# Swaps in a nanobody against a bacteriophage protein

The target was a bacteriophage protein from Enterobacterales.

Target sequence: MPVAINCFLEMAKSSIENSGEQWTRNAISRAYYTMYHSALLLTDGYIPTQDEKGQKLPGGVHARLSEYLCGENAALAHSLDRTSAKKVGLKLKTAHHRRVIADYNLDKHVNRIDACSTIKDAEDLQSLIAGMIDTKKTAS

Starting nanobody, numbered sequentially along the chain: QVQLQESGGGLVQAGGSLRLSCAASGSISSFTHGGWYRQAPGKQREFVAISFDELTHLAGSVKGRFTISRDNAKNTVYLQMNSLEPEDTAVYYCNVFRGVSDYWGQGTQVTVSA

Structure prediction before any mutation:
Amino acid sequence: MPVAINCFLEMAKSSIENSGEQWTRNAISRAYYTMYHSALLLTDGYIPTQDEKGQKLPGGVHARLSEYLCGENAALAHSLDRTSAKKVGLKLKTAHHRRVIADYNLDKHVNRIDACSTIKDAEDLQSLIAGMIDTKKTAS
Amino acid sequence: QVQLQESGGGLVQAGGSLRLSCAASGSISSFTHGGWYRQAPGKQREFVAISFDELTHLAGSVKGRFTISRDNAKNTVYLQMNSLEPEDTAVYYCNVFRGVSDYWGQGTQVTVSA
């Protein structure tokens, strides 16, 4: 593996050292990807493509992952605490929205508070996910 | 409007310690987030430390020697500087950010003599 997940968080923290908006946007983007890849640890890389009827789910991989964790099926399929899985999904959804603005909406102002909040959320999410994984190991 | 009052700078011998304070006042009724930057003569302003909620991040050059902390009741951000080196000589600026606005102090001189 050329990089570890925590390398993205390190990039995000390094980016907030600069107050320029390009650095603020980069911090949001890298913190989001910390959260995204950490969340995939809970699903062993699985992101659903179809609903229970076999019909294609809407949205891209980011939206499908967050909706999956917010619903009932992820916790059941991966032996996760339901409340914790939903918290991961909701935090991921919020961070994804911020990342879309930071990466694509050049005309919108992106403030440093959102970057710092996303970094804090990424740290908190890594801690939550580590605990969820430990619980799976001890319950098996 | 946010007003910043910096204090604690001065002259110290190498190996010594200083504690910088930055008290924020005015229209700051919500979370206070802030940090420290420094500028040595002839150099660009560089990052030293930032504090946001329970998040702390320090520049690699000061990690292990400097500590950033906050007193939310006093709306004050602190920079504890230990094991000071002549290379730490600079004007230290407090930075506070709220919403879309960044606020900067006027700076306090730190001089570390050999």

All structures and outcomes here were computed, and none was measured at the bench.

## Step 1: F97→Y

With F97→Y in the nanobody's CDR3, predicted affinity fell. F97 had rested against target residues R112, I113 and C116, whereas the variant could not be placed reliably on the target. Tyrosine adds only a hydroxyl, so this patch may have had little tolerance for a polar group. The starting design remained the template.

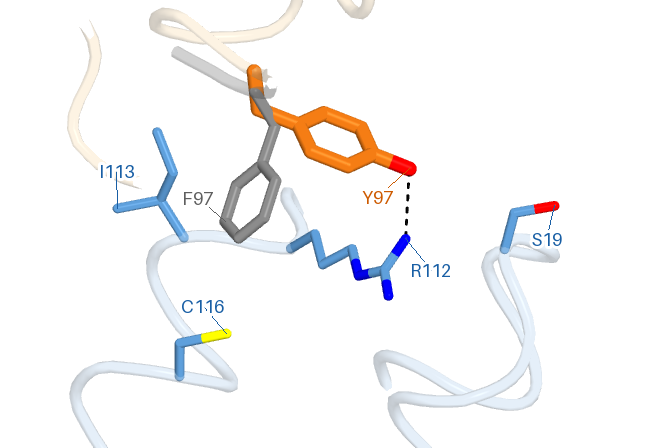
F97→Y beside target S19, R112, I113 and C116, with the old side chain gray, the new one orange and target residues blue. Here and below, any dashes link polar atoms that lie close in one sampled model; only those that persist from model to model count as bonds in the text.

## Step 2: F52→L/G99→D/D102→S

Predicted affinity fell sharply after F52→L/G99→D/D102→S. In the template, F52 of CDR2 covered target C116 and S117. In CDR3, G99 only grazed target N111 and I113, while D102 formed a salt bridge with target R112. The swaps removed an aromatic ring and a charge pair together, and no dependable binding geometry emerged. The loss could not be assigned to any one of them, and none was kept.

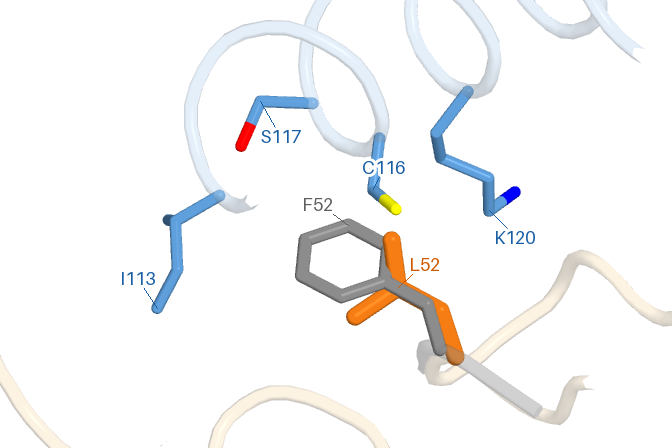
F52→L, overlaid on the template's pose, near target I113, C116, S117 and K120.

## Step 3: F52→Y

F52→Y brought a large fall in predicted affinity and was discarded. The variant's placement was too uncertain to show what became of the packing on target C116 and S117. A ring lying close against a helix may have lacked room for a hydroxyl, or a partner for it.

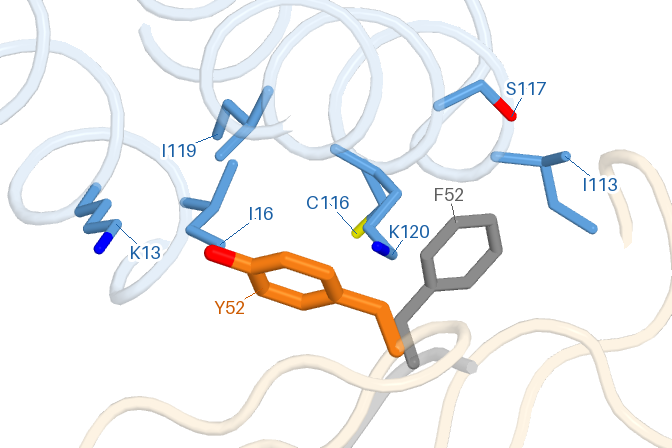
F52→Y, superposed on the template's pose, with target residues including C116, S117, I119 and K120.

## Step 4: F97→E

Predicted affinity fell with F97→E, and the template stood. A carboxylate might in principle have paired with target R112, but no trustworthy arrangement supported that idea. As with tyrosine, a more polar side chain seemed a poor replacement for phenylalanine against target I113 and C116.

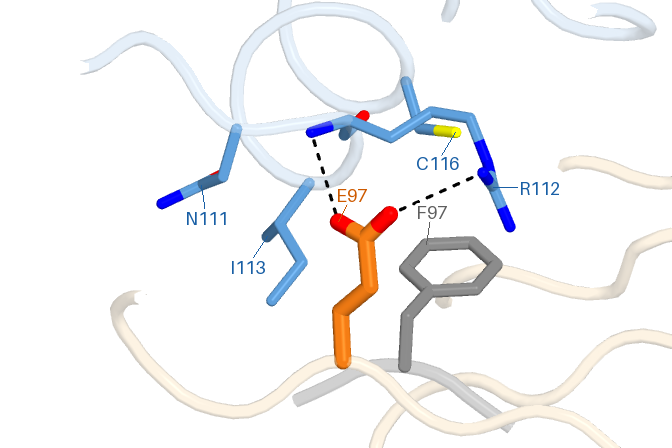
F97→E among target N111, R112, I113 and C116.

## Step 5: F52→M

The swap F52→M sent predicted affinity steeply down and was dropped. The complex was no longer well defined. Methionine is hydrophobic but flexible, which suggested that the surface at target C116 and S117 needed the flat shape of phenylalanine as well as its nonpolar character.

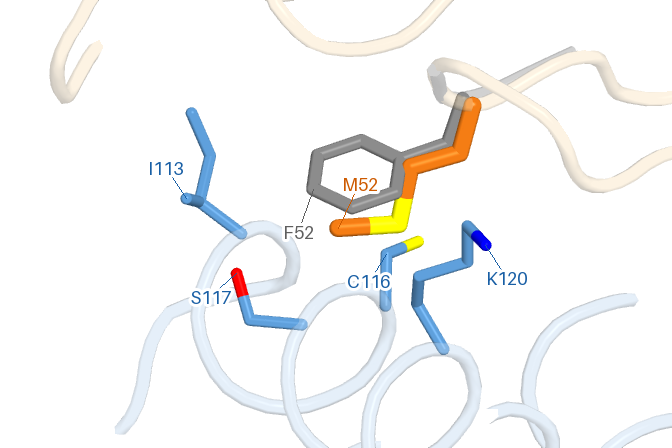
F52→M, laid onto the template's pose, beside target I113, C116, S117 and K120.

## Step 6: I50→P/F97→Y/D102→I

Under I50→P/F97→Y/D102→I, predicted affinity fell. I50 in CDR2 had touched target I16, and proline could have disturbed the strand carrying it. Isoleucine at 102 could not pair with the charge of target R112, and F97→Y had already been unfavorable alone. The variant had no clear docking position, these effects could not be separated, and the template was retained.

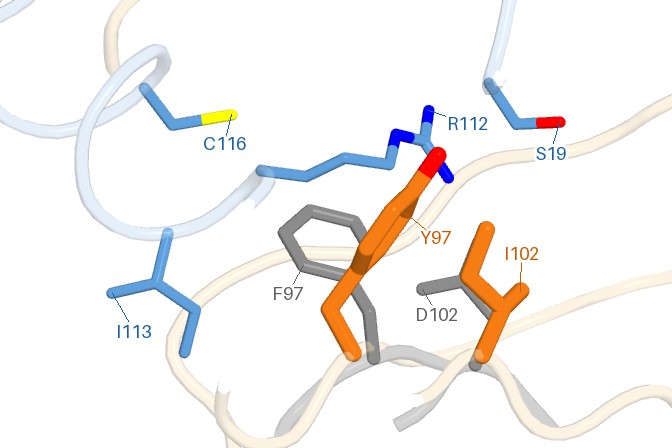
F97→Y and D102→I, overlaid on the template's pose, with target S19, R112, I113 and C116.

## Step 7: D102→M

D102→M caused a large fall in predicted affinity and was not kept. Neutral methionine could not reproduce the salt bridge to target R112, and the nanobody found no reliable seat. As a lone swap, this pointed to D102 as an important anchor.

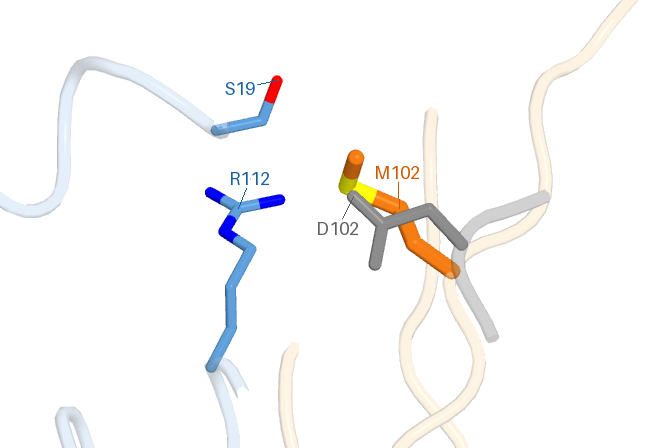
D102→M, placed on the template's pose, near target S19 and R112.

## Step 8: D102→E

Predicted affinity also fell with D102→E, so aspartate stayed. Glutamate preserved the charge that had paired with target R112, yet the binding geometry became uncertain. Its extra methylene may have carried the carboxylate out of position.

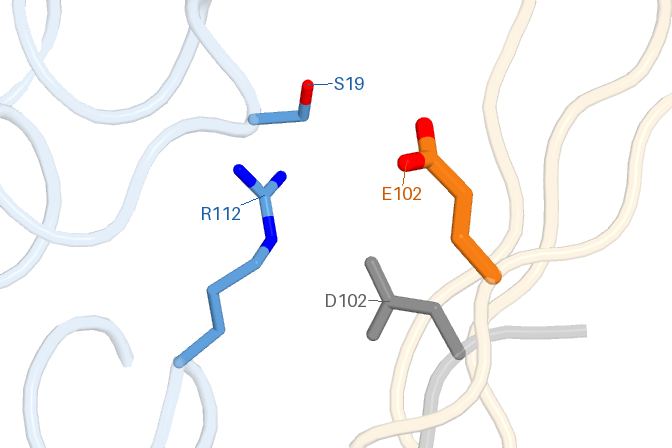
D102→E beside target S19 and R112.

## Step 9: H57→Q/R98→N/V100→Y

A steep fall in predicted affinity followed H57→Q/R98→N/V100→Y. H57 in CDR2 had lain against target K13 and E17, hydrogen bonding to E17 and to the backbone of K13. In CDR3, R98 had only brushed target I113, and V100 had leaned on target H109. Losing the histidine was a plausible cause, but no swap was isolated and the new contacts could not be trusted. All three were set aside.

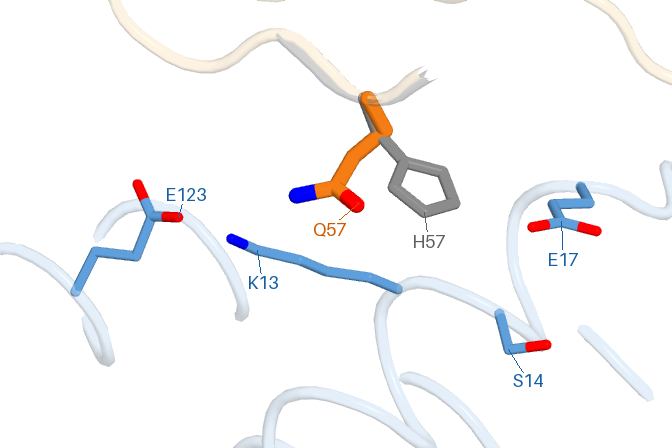
H57→Q, superposed on the template's pose, with target K13, S14, E17 and E123.

## Step 10: F52→L

On its own, F52→L lowered predicted affinity, and the template was unchanged. No settled complex was obtained, but branched leucine presumably covered target C116 and S117 less well than a flat ring. The fall was smaller than in step 2, suggesting that G99→D, D102→S or both had added to that loss.

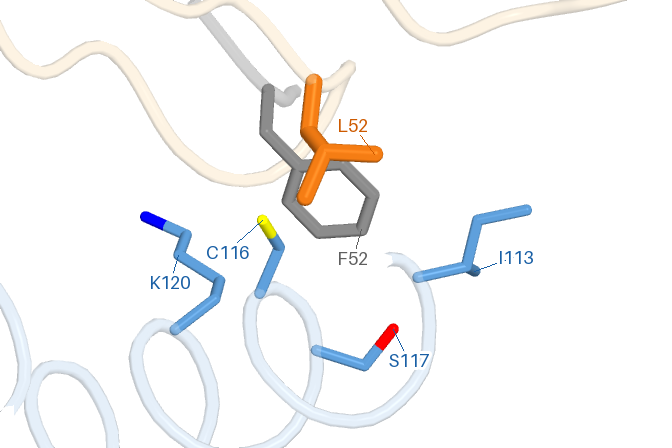
F52→L next to target I113, C116, S117 and K120.

## Step 11: I50→T/L55→I/R98→H

Predicted affinity dropped a long way with I50→T/L55→I/R98→H, and the set was discarded. In CDR2, I50 and L55 had made hydrophobic contacts with target I16 and I119 respectively, while R98 had scarcely reached the target. Threonine added polarity and isoleucine moved a branch toward the backbone. Either could have loosened the packing, but the variant's uncertain placement left the cause open.

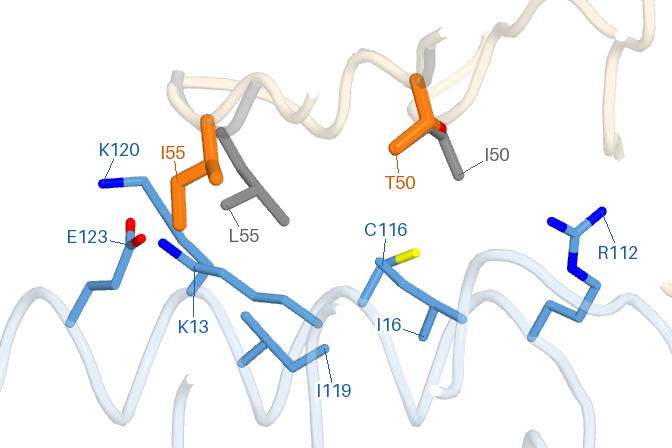
L55→I and I50→T, laid onto the template's pose, with target residues including I16, C116 and I119.

## Step 12: L55→W

With L55→W, predicted affinity rose sharply. Leucine had contacted only target I119, whereas tryptophan spread across C116, I119 and K120 and hydrogen bonded to E123. The indole probably suited this helix because it combines a broad packing face with an NH donor. Elsewhere, the nanobody's F52 gained contact with target I113, and H57 stopped packing against target E17. This variant became the template.

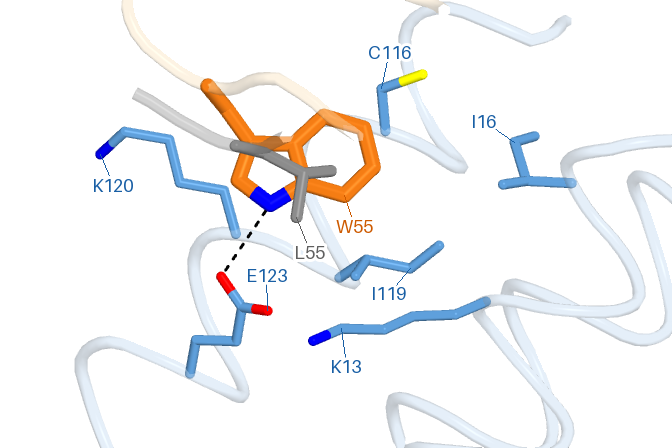
L55→W among target K13, I16, C116, I119, K120 and E123.

## Step 13: D102→E

Repeated on the W55 template, D102→E again made predicted affinity fall and was dropped. The salt bridge to target R112 disappeared, and glutamate found no lasting partner on the target. The nanobody's N95 also lost its hydrogen bond to R112, and F97 left target C116, although H57 regained its packing on target E17. Side-chain length appeared to matter here alongside charge.

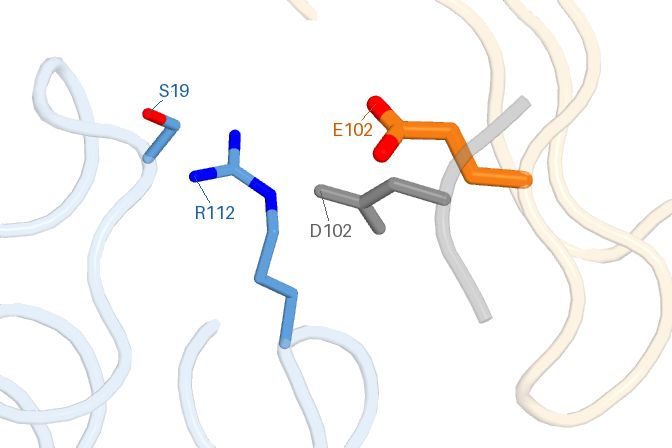
D102→E with target S19 and R112.

## Step 14: H33→I/D53→E/E54→D

Predicted affinity rose with H33→I/D53→E/E54→D. In CDR1, H33 had touched only target I113, while isoleucine also reached R112 and C116. In CDR2, D53 had lacked a stable target contact, and E53 merely grazed K120. D54 kept the salt bridge to target K120 but gave up the packing that E54 had made there.

The backbone of nanobody G99 gained a hydrogen bond to target N111, and H57 packed against target E17 again. Meanwhile, the nanobody's Y37 and N95 lost their hydrogen bonds to target R112, and F97 lost contact with C116. Wider hydrophobic packing at position 33 may have outweighed these losses, though no swap was tested alone. All three entered the template.

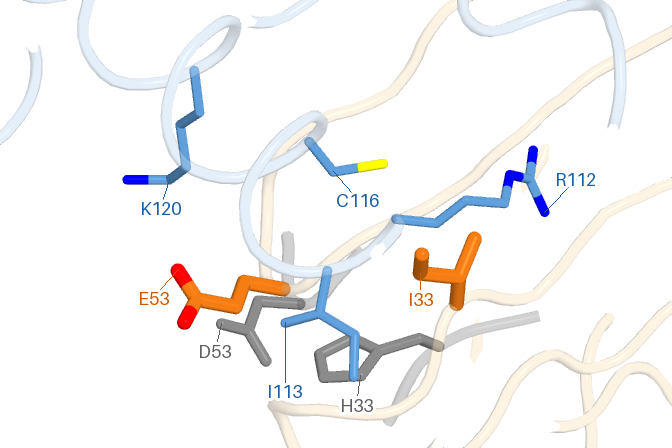
H33→I and D53→E near target R112, I113, C116 and K120.

## Step 15: F52→H

F52→H produced a large fall in predicted affinity and was rejected. Histidine still met target I113 and C116 but no longer S117. The salt bridge from D54 to target K120 was lost too, as were the packing of F97 on target I113 and the hydrogen bond from G99 to target N111. The smaller, more polar ring seemed to unsettle both CDR2 and CDR3.

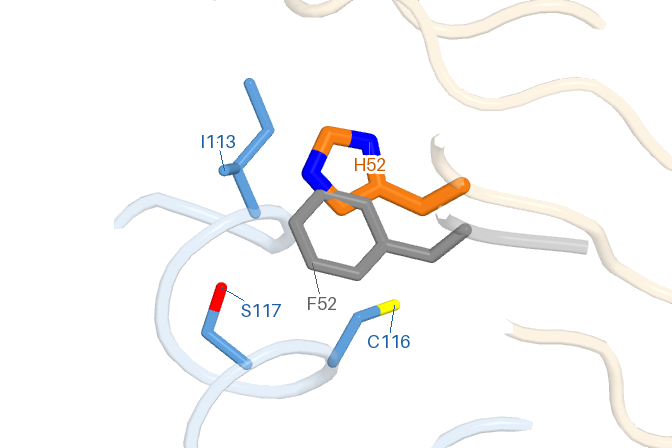
F52→H against target I113, C116 and S117.

## The resulting design

The best design came from step 14 and carried H33→I/D53→E/E54→D/L55→W. Its predicted affinity was far above that of the start, and its interface was modelled with moderate confidence.

Final sequence: QVQLQESGGGLVQAGGSLRLSCAASGSISSFTIGGWYRQAPGKQREFVAISFEDWTHLAGSVKGRFTISRDNAKNTVYLQMNSLEPEDTAVYYCNVFRGVSDYWGQGTQVTVSA

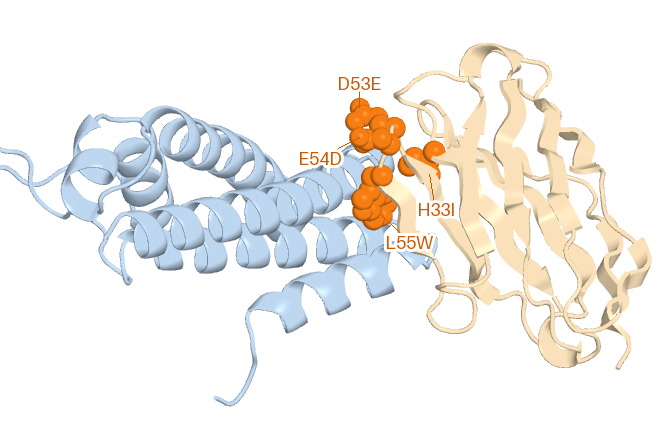
The whole final complex, with the target pale blue, the nanobody pale orange and side chains that differ from the start as orange spheres.

## What the predictions favored

The predictions favored hydrophobic cover along the target helix from R112 to E123, flanked by charge pairs. Tryptophan at nanobody position 55, packing broadly and bonding to target E123, gave the only gain traced to a single swap. Phenylalanine was preferred at 52 and 97, and isoleucine at 33 joined them around target I113 as part of a favorable set.

Aspartate was favored at 102 opposite target R112, while either acidic residue at 54 could pair with target K120. On a neighboring helix, target E17 was held by the nanobody's H57 and framework residues Y37 and F47, none of which was varied alone.

The predictions argued against tyrosine, histidine, leucine or methionine at 52, tyrosine or glutamate at 97, and a neutral or longer side chain at 102. Even conservative swaps at these three positions lowered predicted affinity.